Side-chain preferences of a minibinder against a clostridial ADP-ribose pyrophosphatase family protein

The target was an ADP-ribose pyrophosphatase family protein from Clostridia. Its binding site combined a largely nonpolar patch of strands with neighbouring helices and loops bearing aromatic, polar and charged side chains.

Target sequence: MQEVNYVKYIRDRVGHDPINLTGVNMLIINENNQVLLQKRGTFPFKWGLIGGITELGESLEQTAVREAKEETGLNIKELTLLGTTSGEKCYMEHPNGDKVYFITVGYFTRNFKGVLKIDNFETKELKFFTYEELPDNIPNSHRIMIDKYYNGGACK

Starting sequence of the 88-residue minibinder: MEVTVEPEKISDDLFFIYLQLIDEKGKIFYYFIRLIKQDDGTFKATIYEIFYSDDFIIPFYLKTRDVTFDPTDEGLRKLGKKIAKELQ

Here is the predicted structure of the unmutated complex.
């Protein structure tokens, strides 16, 4: 876990003022139509999609490839845009007063290589789930994105 | 204030402590503490605040300090509660 990333860089400069943060989340789908989830390595220990915040100078695709490699060990070969969320509804104020508008880009892929590598620091477990057997403890925004892939649900 | 402490031993030289704090207003704060053994037998604690959102989990570095504790489940829980009081 690095001490300085884009979030720390910007917060050191603007304090609690509102900022935009851009990130990606991705559905990695195997040959059995199962989606890869990771069990988070911190409270509240939920299952979630692979993803993370864009660093300075990264394209959205570069962010997706980097995060997949870091979190799963997989090399993503192809990405397809699933959808985006942004705007006033994506506002959040953290308990410490930090204010943010998330701009989230969702991808899916069925084209990846490599063997899963579990990193106990940020990821405690990696597992492919069938859509019908998804765990209950998935963040709502991730569940919406998964539903969109499998059912064409709304992403707002 | 309500404090939940979840310790985890990774190795004799590496421990994690996960903290959840709920203040009197009901605001929930999450922290992560990484404990790495140093050459002199003390541990270096690196403390992060975890900004949890539906879309992303973002570790935010707070500080590093030297600590000493009993490397048992009880000792780690006591250390976690001590650090939680200091973060308040």
């Amino acid at each position: 876990m690095q001490e300085v990333n884009y979030v720390k860089y910007i917060r050191d400069r603007v304090g609690h003022d509102p900022i935009n943060l851009t990130g990606v989340n991705m559905l990695i789908i195997n040959e059995n139509n199962q989606v890869l989830l990771q069990k988070r390595g911190t409270f509240p220990f939920k299952w979630g999609l692979i993803g993370g915040i864009t660093e300075l100078g990264e394209s959205l695709e570069q962010t997706a490839v980097r995060e997949a490699k870091e979190e799963t060990g997989l090399n993503i070969k192809e990405l397809t845009l699933l959808g985006t969320t942004s705007g006033e509804k994506c506002y959040m104020e953290h308990p410490n007063g930090d204010k943010v508008y998330f701009i989230t880009v969702g991808y899916f892929t069925r084209n990846f290589k490599g063997v899963l590598k579990i990193d106990n620091f940020e990821t405690k477990e990696l597992k492919f789930f069938t859509y019908e057997e998804l765990p209950d403890n998935i963040p709502n925004s991730h569940r919406i994105m998964i539903d969109k892939y499998y059912n064409g649900g709304a992403c707002k | 204030m309500e404090v939940t402490v979840e310790p985890e031993k990774i190795s004799d030289d590496l421990f994690f402590i996960y903290l959840q704090l709920i203040d009197e207003k009901g605001k929930i704060f999450y922290y992560f503490i990484r404990l790495i053994k140093q050459d002199d037998g003390t541990f270096k604690a690196t403390i992060y605040e975890i900004f949890y959102s539906d879309d992303f989990i973002i570790p935010f570095y707070l500080k590093t300090r030297d600590v000493t504790f009993d490397p048992t489940d009880e000792g780690l829980r006591k250390l976690g509660k001590k650090i939680a009081k200091e973060l308040q």

The starting binder met the target with five strands and a loop spanning S53 to F56. All structures and binding effects described here were model predictions, and experiments might show something different. Each variant was made by substitution in the running best, initially the starting binder, and was compared with it.

The first variant combined F51L, D54Y and I58L and was predicted to be very harmful. Binder F51 had rested against target H94 and N96, and I58 against target V7, I53 and F102. Binder D54 had hydrogen-bonded to the backbone of target N140 and S141, at the start of a helix, where exposed amide groups suit a carboxylate. Tyrosine probably fitted there poorly, but the variant could not be placed reliably on the target, and no substitution could be blamed individually.

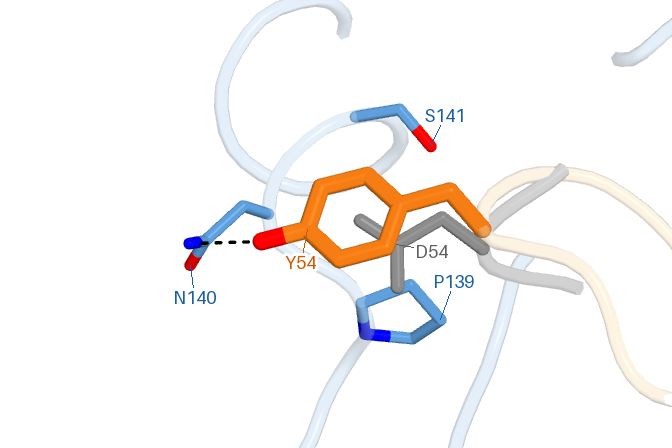
Binder D54Y is shown with the old side chain in gray, the new one in orange, and target P139, N140 and S141 in blue. Only one of the repeated predictions is pictured each time, with dashes for its possible hydrogen bonds; the discussion ignores those that don't recur across predictions.

Pairing S53Q with D54S was also predicted to do great harm. Binder S53 had lain against target M92 and F102, and the variant gave no dependable binding arrangement. Glutamine may have crowded that spot, or serine may have been too short and neutral to replace aspartate at the target helix.

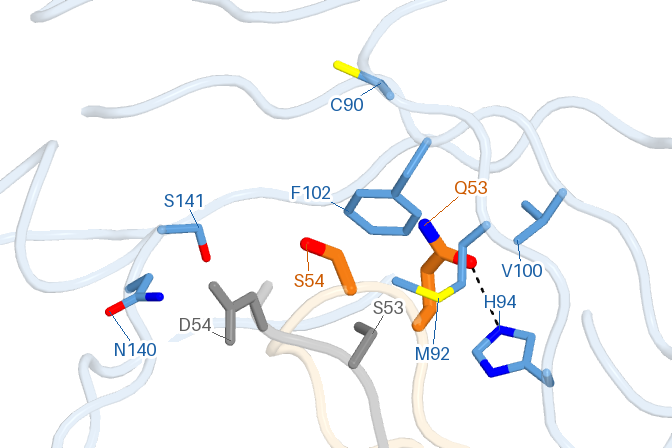
Binder D54S and S53Q are shown with target M92, H94, F102, N140 and S141.

E8R with D54V was predicted to be harmful. Binder E8 had formed a salt bridge with target K124, whereas arginine hydrogen-bonded to the backbone of target T123. Valine, which has no polar side-chain atoms, lost the hydrogen bonds to target N140 and S141 and only grazed that region. Either loss could have mattered, although binder E6 took over the salt bridge to target K124.

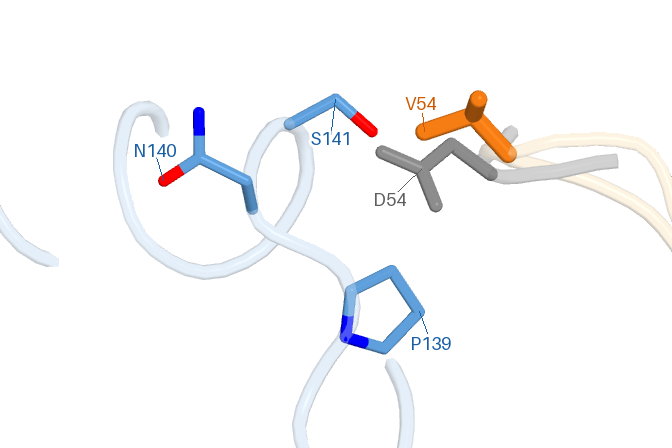
Binder D54V is shown beside target P139, N140 and S141.

For E8F, Q20D and F29I together, the prediction was severe harm. The original residues had engaged target loops and a neighbouring strand: E8 paired with target K124, Q20 lay on target F43, and F29 covered target P95 and N96. Phenylalanine cannot form a salt bridge, and the other replacements shortened their side chains' reach. With no trustworthy model of the complex, these remained only possible causes.

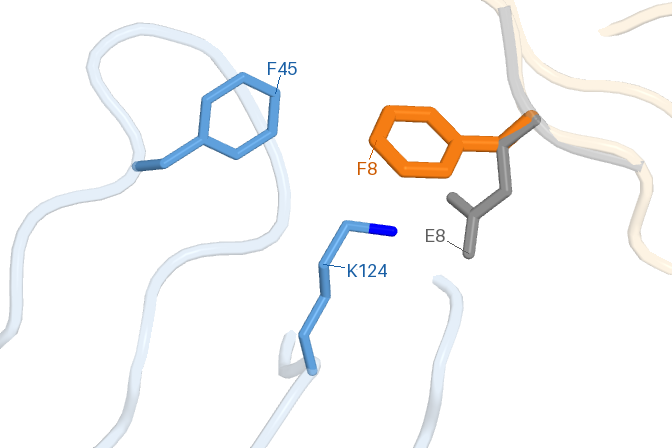
Binder E8F is overlaid on the earlier design's pose, near target F45 and K124.

The variant carrying L19Y and T64R was predicted to be very harmful. Binder L19 had only brushed target F43, as T64 had target E3, so the old contacts did not explain why no reliable complex emerged. A larger side chain might have disturbed the binder's own fold.

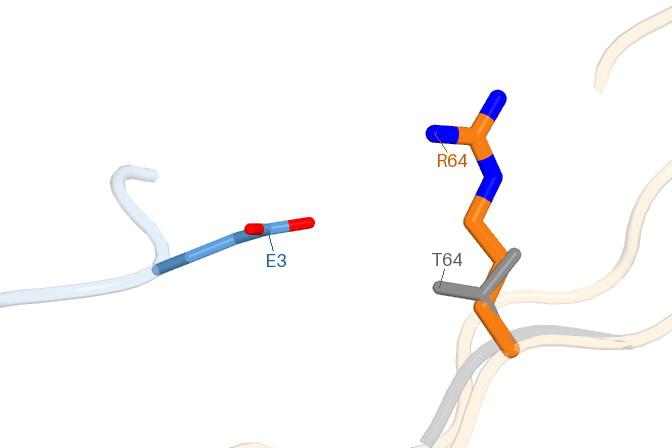
Binder T64R is overlaid on the earlier design's pose, near target E3.

E8D alone was predicted to be helpful and entered the running best. Aspartate kept the salt bridge to target K124 with a side chain one carbon shorter. Binder T4 and E6 gained contact with target F43 and F45 respectively, and the backbone of binder I50 hydrogen-bonded to target H94, while hydrogen bonds from binder Y18 to target K124 and from binder Y52 to target K46 disappeared. The shorter acid may have let the strands settle more favorably while preserving the charge pair.

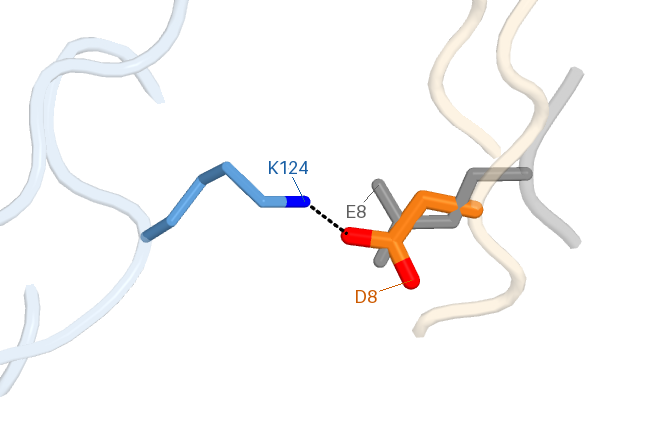
Binder E8D is shown with target K124.

Combining Y18Q, L19V and Y61R was predicted to be strongly harmful. Binder Y18 had contacted target G41, F43, F45 and K124. Glutamine stayed against both phenylalanines and hydrogen-bonded to the backbone of target G41 and F43, while position 19 remained marginal. Arginine lost the contact that binder Y61 had made with target E3, and binder T4 and E6 came away from the target phenylalanines. The harm could not be assigned to any one substitution.

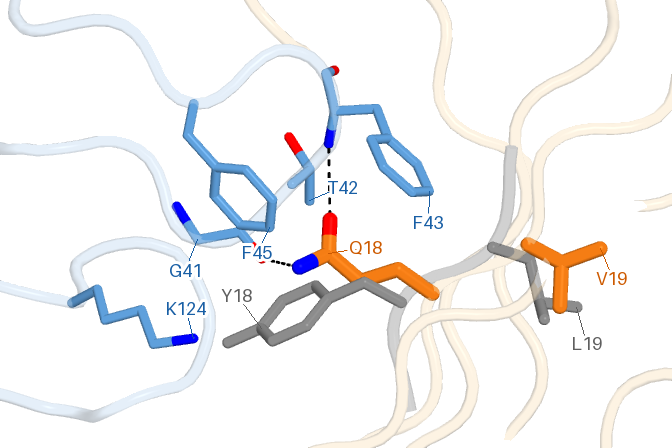
Binder Y18Q and L19V are shown with target G41, T42, F43, F45 and K124.

Q20K was predicted to be harmless but brought no clear gain, so it was not kept. Lysine lay against target F43 as glutamine had. Both have a run of methylene groups that can rest on an aromatic ring, which may explain the tolerance.

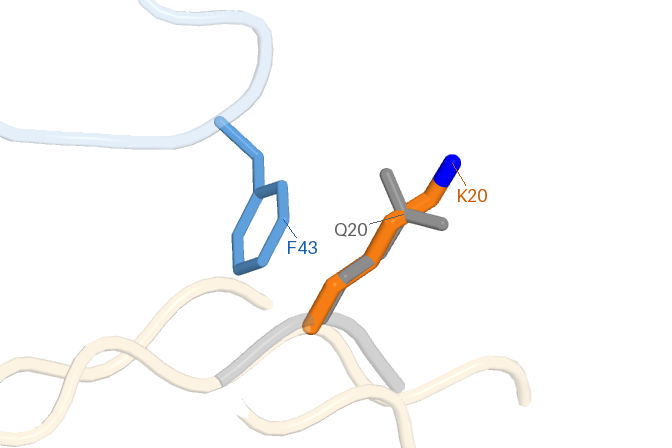
Binder Q20K is shown beside target F43.

The prediction for F32K was that it would be harmful. Binder F32 had packed against target F121, whereas lysine made only glancing contact with target E70 and E122. Binder T4, Y18 and K27 also lost contacts. Nearby acids apparently did not compensate for the loss of packing between aromatic rings.

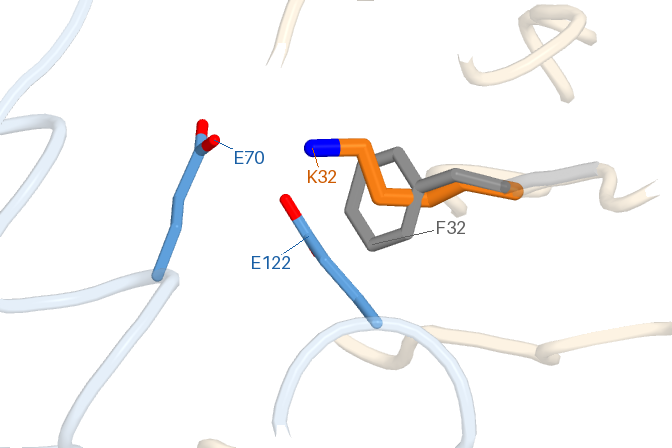
Binder F32K is shown near target E70 and E122, with the old binder overlaid on the new pose.

Y18N, F51L and I57S were predicted to be helpful as a group, and all three passed into the running best. Asparagine kept tyrosine's contacts with target F43 and F45 and hydrogen-bonded to the backbone of target G41. Binder I57 had leaned on target R40 and T42, and serine stayed against the arginine and added a hydrogen bond to it. Leucine gave up most of the packing that binder F51 had made around target M92, H94 and F102. The new polar contacts may have outweighed that loss, but the substitutions were not tested separately.

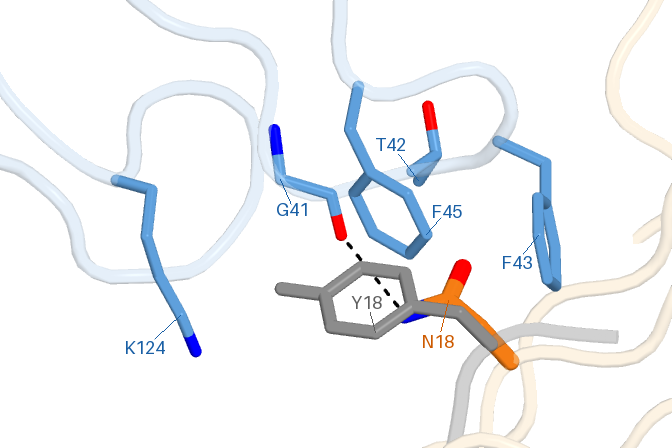
Binder Y18N is shown with target G41, T42, F43, F45 and K124.

R34K was predicted to be harmless and left the running best unchanged. Arginine had only skimmed target F121, and lysine made no lasting contact, so this charge-preserving exchange probably had little to disturb.

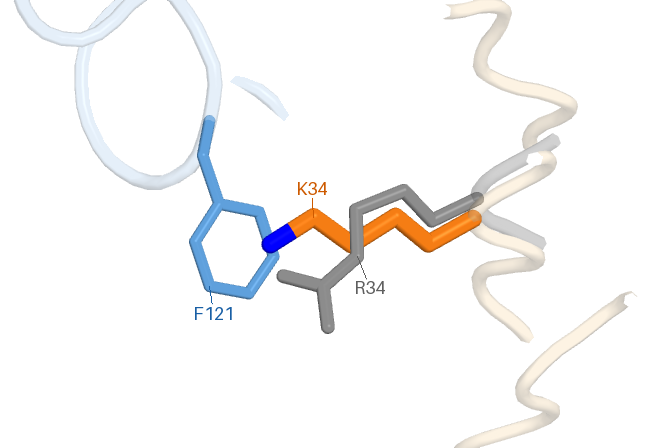
Binder R34K is shown near target F121.

Great harm was predicted for T4W, N18L and E49H together. Tryptophan lost threonine's faint contact with target F43. Leucine still lay against target F43 and F45 but could not supply asparagine's hydrogen bond to target G41. Histidine settled on target N96, which glutamate had only grazed. Binder E6 and Q20 also left target F43, suggesting a broader loosening around that loop whose source could not be isolated.

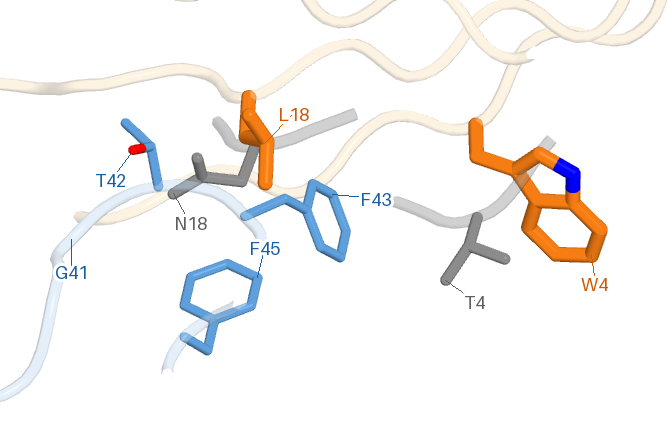
Binder N18L and T4W are shown with target G41, T42, F43 and F45.

L51S with I58H was predicted to be very harmful. Position 51 touched the target only lightly before and after. Binder I58 had packed against the nonpolar target residues V7 and I53, whereas histidine turned to target N5 and hydrogen-bonded there. Binder F16 also lost target F121, and F29 lost target P95. Giving up hydrophobic packing was a plausible cost, though L51S could have contributed.

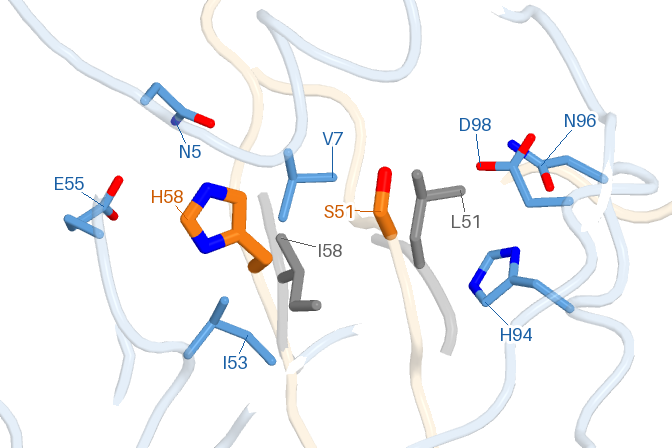
Binder I58H and L51S are shown with target N5, V7, I53, H94, N96 and D98.

Y61H was predicted to be harmless, with essentially no change, and was not carried forward. Histidine kept tyrosine's contacts with target E3 and K8, suggesting that a smaller flat ring could serve equally well.

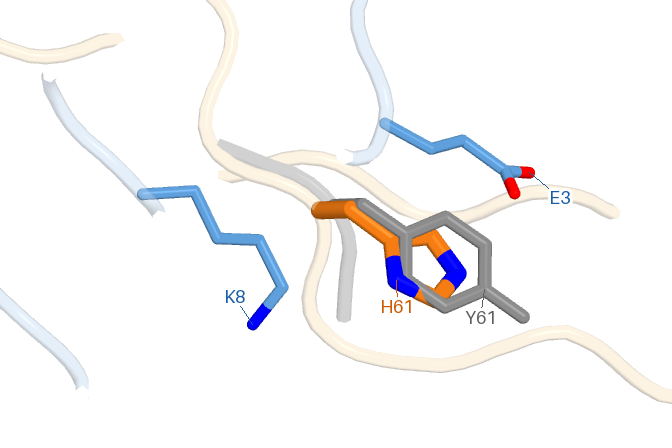
Binder Y61H is shown beside target E3 and K8.

On its own, I58S was predicted to be severely harmful. Serine abandoned target V7 and I53 and hydrogen-bonded to target N5, much as histidine had. Here the effect belonged to position 58 alone, which supported the inference that a polar contact was a poor exchange for covering this nonpolar surface.

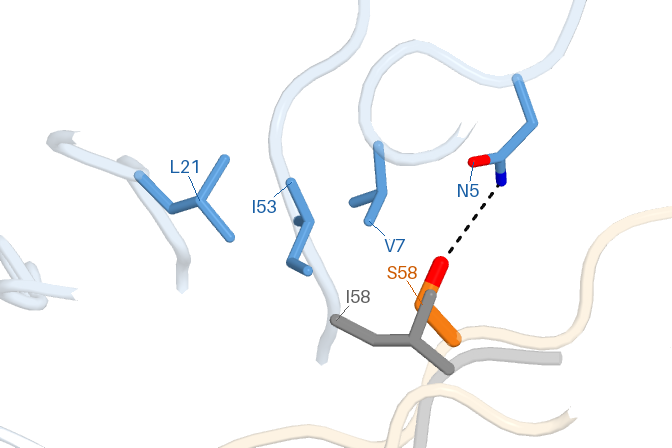
Binder I58S is shown with target N5, V7, L21 and I53.

The pair P59N and Y61R was predicted to be very harmful. The backbone of binder P59 had hydrogen-bonded to target N5, and Y61 had rested on target E3 and K8. No reliable complex was obtained for the variant. Removing proline may have loosened the local backbone, and arginine may have been repelled by target K8. Both variants containing Y61R fared badly, but neither isolated it.

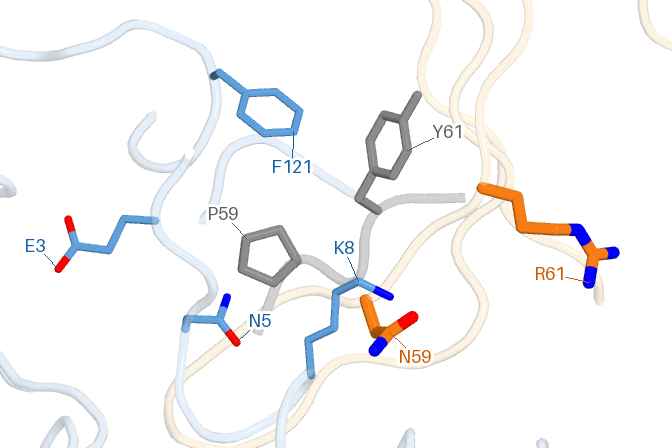
Binder P59N and Y61R are shown with target E3, N5, K8 and F121.

Q20K with I58W was predicted to be helpful and became the running best. Lysine again preserved the contact with target F43. Tryptophan kept isoleucine's contacts with target V7 and I53 and extended to target L21, H94 and F102. Nearby, binder L51 settled against target H94, and E49 hydrogen-bonded to target N96. Since Q20K alone had been neutral, fuller coverage of the nonpolar patch by tryptophan was the likelier cause, although that test had used an earlier running best.

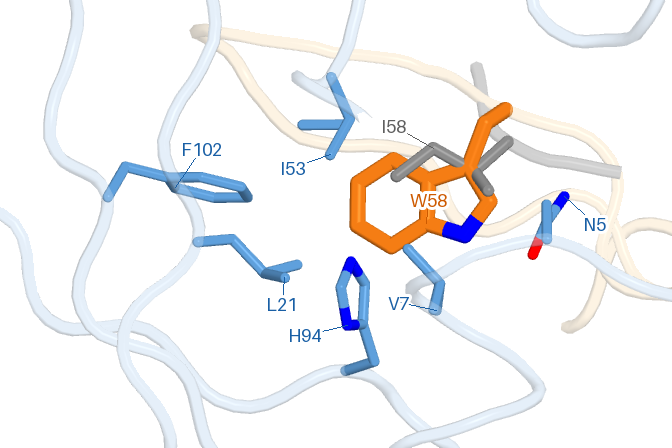
Binder I58W is shown with target N5, V7, L21, I53, H94 and F102.

This variant was the best overall. It carried E8D, Y18N, Q20K, F51L, I57S and I58W, and was predicted to be a far better binder than the starting design.

Final sequence: MEVTVEPDKISDDLFFINLKLIDEKGKIFYYFIRLIKQDDGTFKATIYEILYSDDFSWPFYLKTRDVTFDPTDEGLRKLGKKIAKELQ

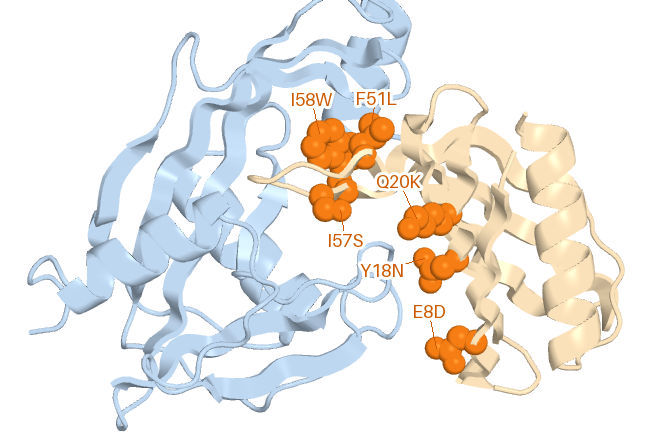
The whole final complex is shown with the target in pale blue, the binder in pale orange, and side chains that differ from the start as orange spheres.

Taken together, the predictions favored a large hydrophobic side chain at binder position 58, with tryptophan covering target V7, L21, I53 and F102. Beside it, binder F56 lay on the target strands and D55 hydrogen-bonded to target N25, S141 and H142, although neither was varied. Aspartate appeared preferable at binder position 54, facing the start of the target helix at N140: every variant that replaced it did worse, though always alongside other substitutions.

Elsewhere on the binder, the predictions favored a short acid at position 8 for target K124 and an aromatic ring at position 32 for target F121. Small hydrogen-bonding residues at positions 18 and 57 were favored in combination with leucine at 51. Position 20 accepted glutamine or lysine, position 34 arginine or lysine, and position 61 tyrosine or histidine. The clearest things to avoid were a small polar residue at 58 and lysine at 32, with less direct evidence against histidine at 58, arginine at 61 and the removal of binder D54.